# Varying a nanobody against an Immunity protein 40 domain

The surface this nanobody covers has a helical part, rich in lysines around an exposed isoleucine and phenylalanine, and a neighbouring stretch of strands and loops bearing aromatic and acidic side chains. It belongs to an Immunity protein 40 domain-containing protein from Bacillota.

Target sequence: MQDYIVLLGRAGLEYHDKKGIKYFVDSELCMGDEYDEYDYAIYVDSIKRMDSDRNLNNNEKIKIAEKVLFLCKKDGMKPQLFYDK

Starting nanobody: QVQLVESGGALVQPGGSLRLSCAASGFIFNINTYRWYRQAPGKEREWVAGIHIDLNITSYEDSVEGRFTISRDDARNTVYLQMNSLKPEDTAVYYCAAEDKSGRRRYREYWGQGTQVTVSS

Backbone model:
Amino acid sequence: MQDYIVLLGRAGLEYHDKKGIKYFVDSELCMGDEYDEYDYAIYVDSIKRMDSDRNLNNNEKIKIAEKVLFLCKKDGMKPQLFYDK
Amino acid sequence: QVQLVESGGALVQPGGSLRLSCAASGFIFNINTYRWYRQAPGKEREWVAGIHIDLNITSYEDSVEGRFTISRDDARNTVYLQMNSLKPEDTAVYYCAAEDKSGRRRYREYWGQGTQVTVSS
Repeated sequence: MQDYIVLLGRAGLEYHDKKGIKYFVDSELCMGDEYDEYDYAIYVDSIKRMDSDRNLNNNEKIKIAEKVLFLCKKDGMKPQLFYDK
Repeated sequence: QVQLVESGGALVQPGGSLRLSCAASGFIFNINTYRWYRQAPGKEREWVAGIHIDLNITSYEDSVEGRFTISRDDARNTVYLQMNSLKPEDTAVYYCAAEDKSGRRRYREYWGQGTQVTVSS
């Protein structure tokens, strides 16, 4: 089983872990002349499990964010994590 | 410029331990995140562990959680990866990476050269 991401366009992305659990991740393309070093913003505090009402703690959110960051890099994006809303 | 130098890779037997070091030098005051990655022969590079300095949070890939510990020595500007209970599947070149957030929308990512870890009988 391999984890992967599904881009939702303007609605962010889904992260699918190796167990098939889906997480929503607010994220967006960063457009404009000011963005030299990254082109995709990932909002760590937004991360939530899609099949549960339980809030994730910071450790869980950061673990998922690191996997998403790496997967976005593999897809040729230049992502950056943002820890504040 | 930021320079990262990994060290500590070695040949060890299954069940053994190693500590990898990543010494950072240069203009490092804005480094906020260090990460370890690894790449086994014939496989894609994978994330292993990360440490977020401002939040004081560490994170681990599932297959290493409980066996590996990332830590940081501020005085020496060095990040460590303590690897315990090593398995043959941990065999890889291990890379340190640093993320510089120079106070703007721009940031830089820096990589070391890698250090070889081999776990074999």

All structures here, and all verdicts on binding, are computed rather than measured. Each mutant is built on the best design so far, the baseline, and compared with it. Numbering is sequential along each chain, and CDR1 to CDR3 are the nanobody's variable loops.

## His52Gly + Arg105Pro

What do glycine in CDR2 and proline in CDR3 do?

Result: The pair is predicted to weaken binding, so the baseline stays. His52 rests against target Tyr83, while Arg105 only grazes target Tyr35 and Tyr38. The mutant cannot be placed reliably, but losing the ring or altering backbone flexibility could be responsible.

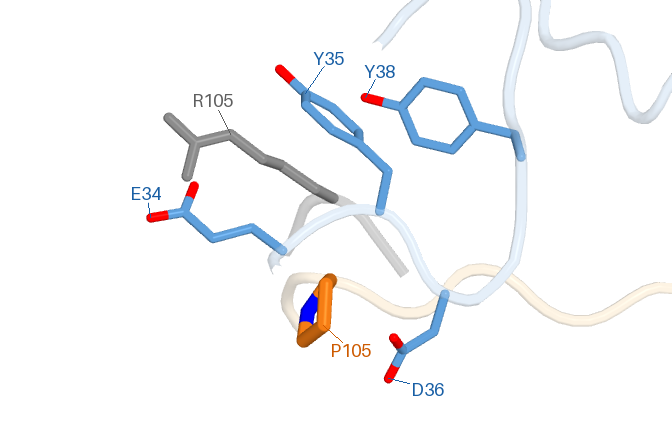
Arg105Pro laid onto the baseline pose near target Tyr35 and Tyr38, with the old side chain gray, the new one orange and target residues blue. Throughout, dashed lines are the polar contacts of just the one model drawn; the text follows the consensus of the predictions, so the two can differ.

## Glu99Leu + Arg106Tyr

How does CDR3 fare with two charges removed?

Result: Predicted affinity is lower, and neither mutation is kept. In the baseline, Glu99 brushes target Gln80 and Arg106 lies against target Glu37. Tyrosine may forfeit an attraction to that acidic loop, though the new contacts are uncertain.

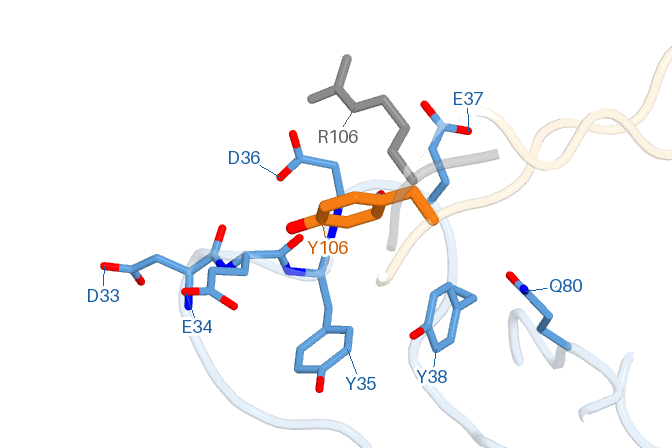
Arg106Tyr on the baseline pose, near target Asp36, Glu37 and Tyr38.

## Ser59Trp + Glu99Leu

What if the same leucine accompanies a tryptophan in CDR2?

Result: This is a predicted loss, and the pair is dropped. Ser59 sits just within reach of target Ile62 and Glu66, where tryptophan might be too bulky. Without a dependable model of the complex, Glu99Leu is equally suspect.

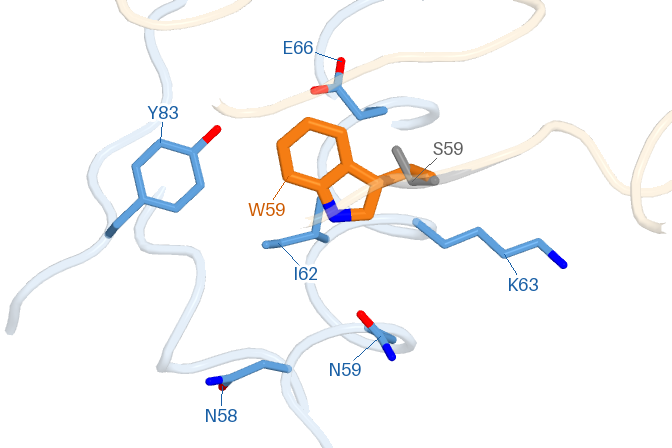
Ser59Trp on the baseline pose, near target Ile62, Lys63 and Glu66.

## Arg35Ala + Tyr107Leu

What comes of smaller, nonpolar side chains in CDR1 and CDR3?

Result: The predicted effect is negative, so the baseline holds. Arg35 forms a salt bridge with target Glu66, and Tyr107 leans on target Tyr38 and Gln80. The mutant's placement is unclear, but alanine cannot supply that charge pair.

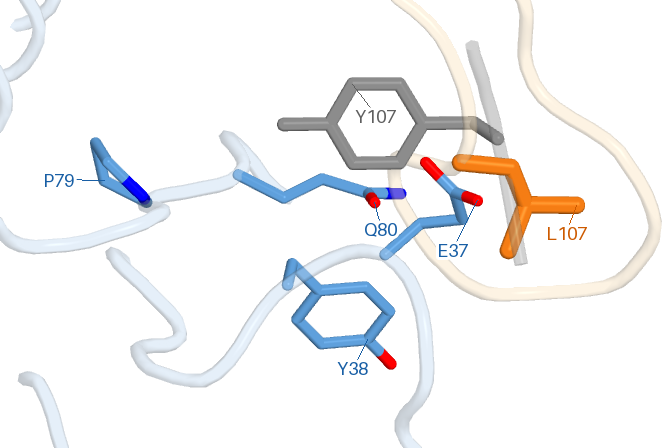
Tyr107Leu on the baseline pose, near target Tyr38 and Gln80.

## Arg106Lys + Glu109Thr

Do lysine and threonine suit CDR3?

Result: Binding is predicted to weaken, and both are set aside. Lysine preserves the positive charge that lay beside target Glu37, but threonine cannot reproduce Glu109's salt bridge to target Lys73. No trustworthy structure shows whether anything replaces it.

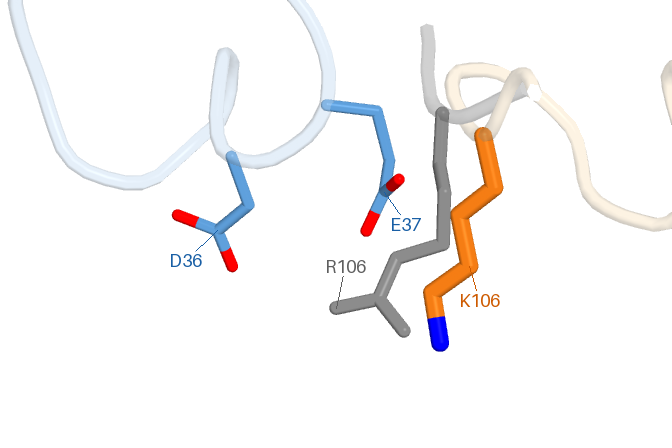
Arg106Lys with target Asp36 and Glu37.

## Arg106Gln + Tyr107Asn

What happens with neighbouring amides in CDR3?

Result: Predicted affinity is about the same, and the baseline is retained. The original side chains meet target Glu37, Tyr38 and Gln80, while the mutant has no well-defined position. The contacts do not explain this tolerance.

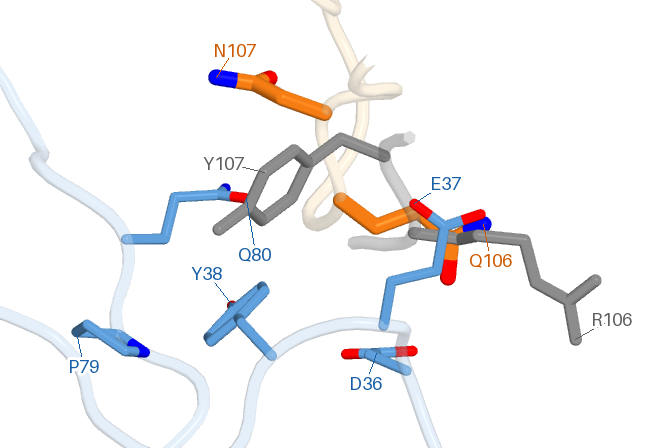
Arg106Gln + Tyr107Asn with target Glu37, Tyr38 and Gln80.

## Arg35Ser + Arg106Trp

How do serine and tryptophan compare with two arginines?

Result: They bring a predicted loss and are not kept. The arginines that meet target Glu66 and Glu37 are both gone. Reduced charge complementarity is a plausible cause, although the mutant's binding geometry is unresolved.

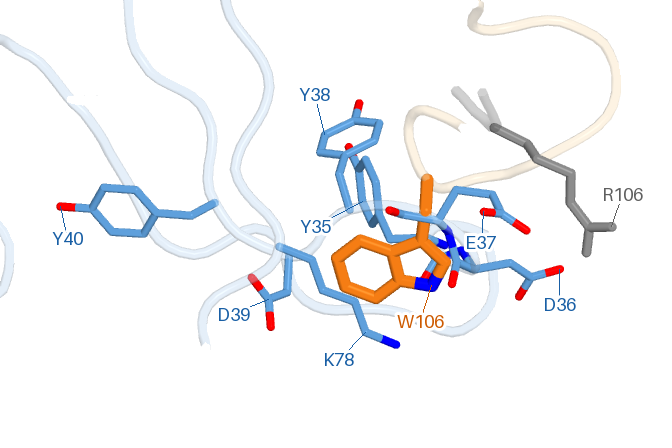
Arg106Trp on the baseline pose, near target Asp36, Glu37 and Tyr38.

## Leu55Ile + Arg105Trp

What about isoleucine in CDR2 with tryptophan in CDR3?

Result: The pair is predicted to strengthen binding greatly and becomes the baseline. Ile55 keeps leucine's contact with target Tyr83, and Trp105 settles against target Tyr38, which arginine only skimmed. Elsewhere, binder His52 leaves target Tyr83, and binder Glu61 loses its salt bridge to target Lys18. Aromatic packing or isoleucine's different branching may outweigh those losses, but their contributions cannot be separated.

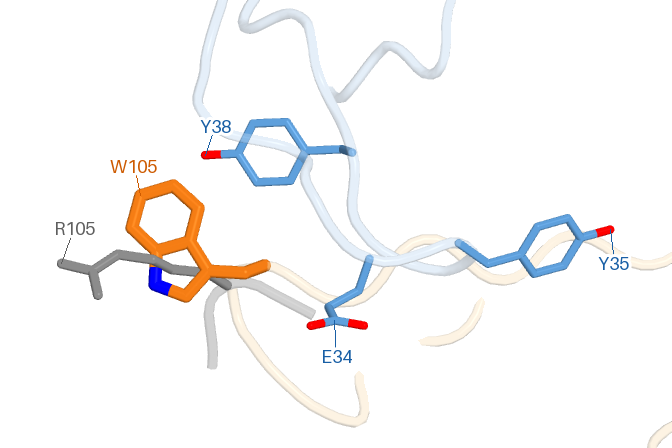
Arg105Trp with target Glu34, Tyr35 and Tyr38.

## Thr33Val + Glu109Tyr

What follows from valine in CDR1 and tyrosine in CDR3?

Result: The modelled interface improves, and both mutations carry forward. Tyr109 trades the salt bridge with target Lys73 for packing against target Glu37 and a hydrogen bond to target Gln80. In the binder's framework, Glu46 and Trp47 replace Arg45 against target Phe70. Position 33 has no steady target contact before or after, so tyrosine seems the likelier contributor.

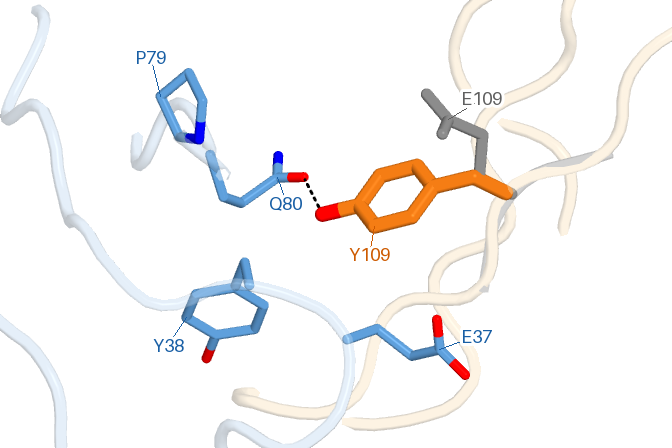
Glu109Tyr near target Glu37 and Gln80, with the old binder laid onto the new pose.

## Arg108Lys + Tyr109Glu

What if glutamate returns to CDR3 beside a lysine?

Result: Predicted affinity is far lower, and the baseline stands. Glu109 regains target Lys73 but gives up tyrosine's contacts, and binder Glu99 loses a hydrogen bond to target Gln80. Lys108, despite its charge, does not maintain arginine's salt bridge to target Glu37. A looser hold on these two target residues may explain the drop.

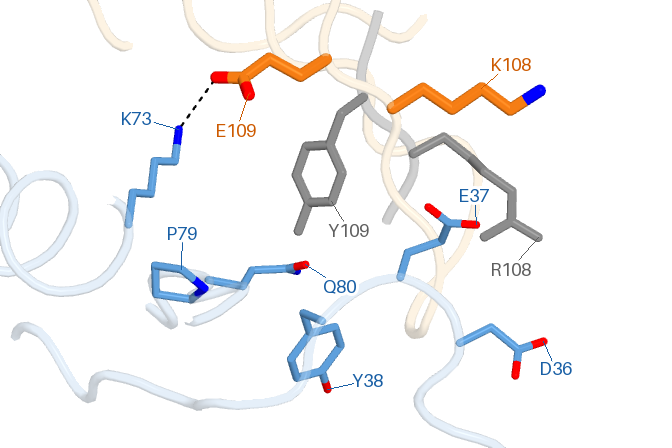
Arg108Lys + Tyr109Glu with target Glu37, Lys73 and Gln80.

## Arg35Tyr + Ser59Lys

How do tyrosine in CDR1 and lysine in CDR2 perform?

Result: A large predicted loss rules the pair out. No convincing complex emerges, but tyrosine cannot form Arg35's salt bridge to target Glu66. Lysine at binder position 59 might also crowd the helix or repel target Lys63.

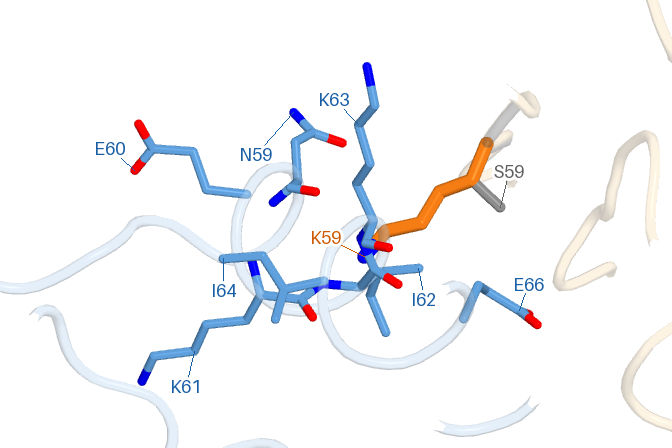
Ser59Lys on the baseline pose, near target Ile62, Lys63 and Glu66.

## Ile57Glu + Tyr109Glu

What does a glutamate in each of CDR2 and CDR3 do?

Result: The modelled interface deteriorates sharply, so neither is kept. Ile57 touches target Asn58 and Ile62, whereas Glu57 retains only Ile62, an unlikely partner for a charge. Glu109 again pairs with target Lys73, which loses its hydrogen bond to binder Tyr37, and the framework contacts around target Phe70 revert. Either mutation could be costly.

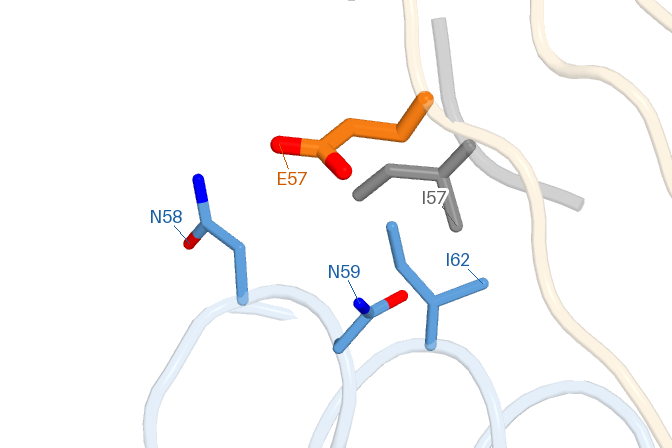
Ile57Glu with target Asn58, Asn59 and Ile62.

## Trp105Arg + Arg108Lys

How does CDR3 respond to arginine at 105 and lysine at 108?

Result: The predicted effect is strongly negative, leaving the baseline in place. There, Trp105 lies against target Phe82 and makes a backbone hydrogen bond to target Tyr38, while Arg108 pairs with target Glu37. The mutant's arrangement is too uncertain to show which interactions survive.

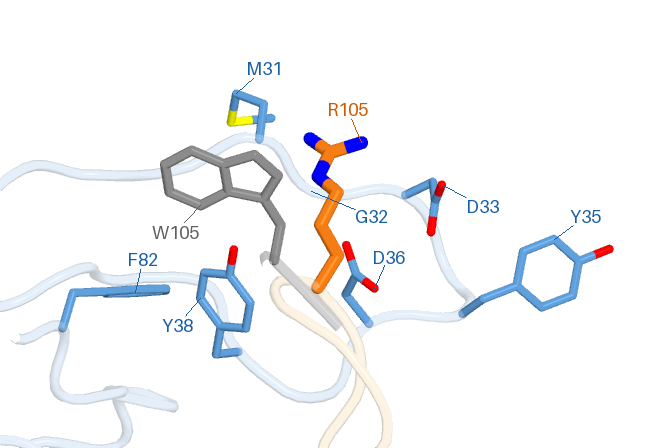
Trp105Arg with target Tyr35, Tyr38 and Phe82.

## Ser59Thr + Tyr109Glu

What if glutamate at 109 comes with threonine in CDR2?

Result: Binding is predicted to weaken greatly, and the pair is discarded. Thr59 sits more closely against the helix than serine, meeting target Ile62 and Lys63. However, Glu109 switches to target Lys73, and the binder's hydrogen bonds from Tyr109 and Glu99 to target Gln80, and from Trp105 to target Tyr38, disappear. Tyr109Glu is the common thread in three large losses, making it the probable cause.

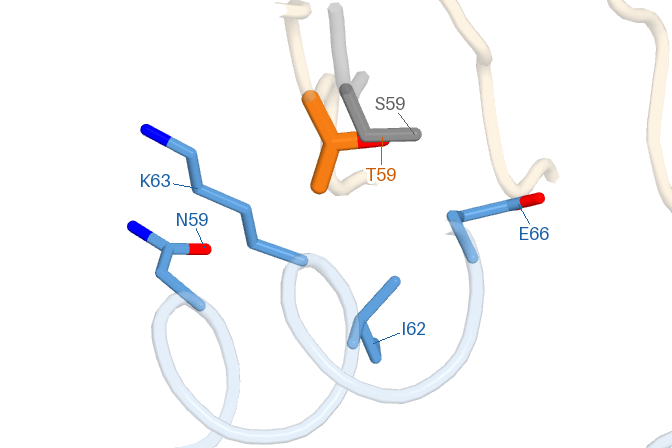
Ser59Thr with target Ile62, Lys63 and Glu66.

## Ser102Ile + Tyr107Phe

What is the effect of a more hydrophobic CDR3?

Result: Predicted affinity is higher, and this mutant becomes the baseline. Phe107 meets target Tyr38, Gln80 and Phe82 just as tyrosine does, suggesting that the hydroxyl is dispensable. Position 102 makes no lasting target contact in either form, so the contacts leave the gain unexplained.

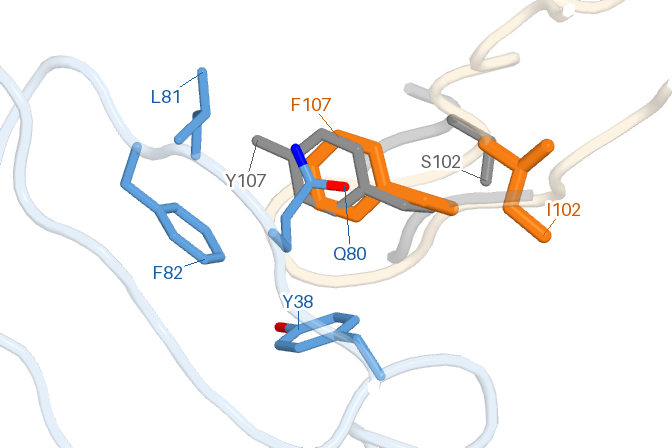
Ser102Ile + Tyr107Phe with target Tyr38, Gln80 and Phe82.

## Glu99Lys + Phe107Ile

How does CDR3 take a charge reversal and a branched side chain?

Result: The predicted loss is large, and both are dropped. Glu99 hydrogen-bonds to target Gln80, which Phe107 also touches along with target Tyr38 and Phe82. The mutant cannot be positioned with confidence, but lysine's charged amine cannot accept a hydrogen bond, and isoleucine may fit aromatic neighbours less well than a flat ring.

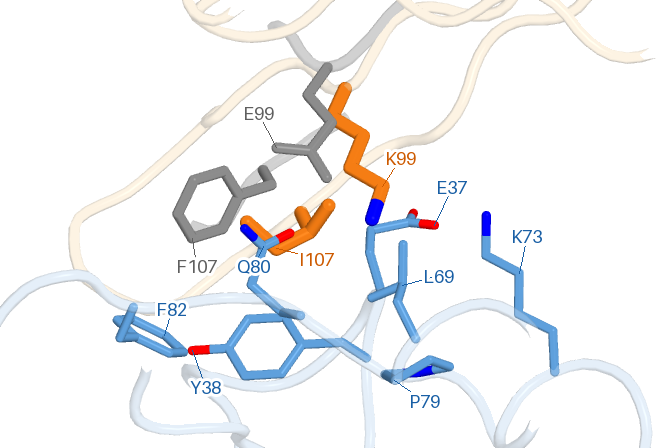
Glu99Lys + Phe107Ile on the baseline pose, near target Tyr38, Lys73, Gln80 and Phe82.

## Trp105Arg + Arg108Ser

What if arginine at 105 is paired with serine at 108?

Result: This is a predicted gain, and both mutations are kept. Arg105 preserves the backbone hydrogen bond to target Tyr38 and the contact with target Phe82, so neither requires tryptophan. Ser108 gives up arginine's salt bridge to target Asp36 and its contact with target Glu37, while binder Asn32 gains a hydrogen bond to target Tyr83. The contrast with Trp105Arg + Arg108Lys may reflect position 108 or the intervening mutations at 102 and 107.

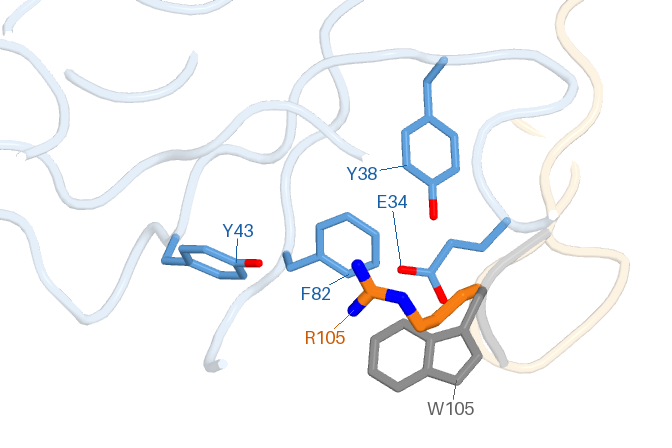
Trp105Arg with target Glu34, Tyr38, Tyr43 and Phe82.

## Thr33Val + Leu55Ile + Ser102Ile + Tyr107Phe + Arg108Ser + Glu109Tyr

That last mutant is the best design overall, with far higher predicted affinity than the start and a confidently modelled interface. It carries these six mutations, with position 105 back at its original arginine.

Final nanobody: QVQLVESGGALVQPGGSLRLSCAASGFIFNINVYRWYRQAPGKEREWVAGIHIDINITSYEDSVEGRFTISRDDARNTVYLQMNSLKPEDTAVYYCAAEDKIGRRRFSYYWGQGTQVTVSS

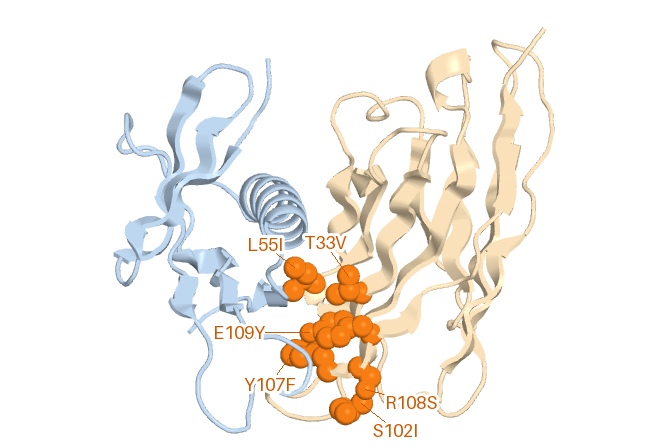
The whole final complex, with the target pale blue, the binder pale orange and side chains that differ from the start as orange spheres.

## What this target wants from a binder

On the strands and loops, the predictions favor aromatic side chains in CDR3. The best-supported choice is Tyr109, whose ring and hydroxyl suit target Glu37 and Gln80. Phe107 fits against target Tyr38 and Phe82, although asparagine there is tolerated in one pairing on the starting design. Position 105 can reach target Phe82 with either tryptophan or arginine, and Glu99 adds a hydrogen bond to target Gln80.

On the helical surface, the models favor hydrophobic packing bordered by complementary charges. Binder His52, Ile55 and Ile57 gather around target Ile62, while binder Tyr37 and Trp47 cover target Phe70. Binder Arg35 pairs with target Glu66, and the framework acids Glu44, Glu61, Asp62 and Glu65 meet target lysines, though no mutant tests the framework.

The predictions disfavor returning position 109 to glutamate, replacing Arg35 or Glu99, putting lysine at 108 and enlarging Ser59. Each warning rests on paired mutations, so individual blame is an inference. A salt bridge alone is a poor guide here, since the design with the highest predicted affinity gives up those at both 108 and 109.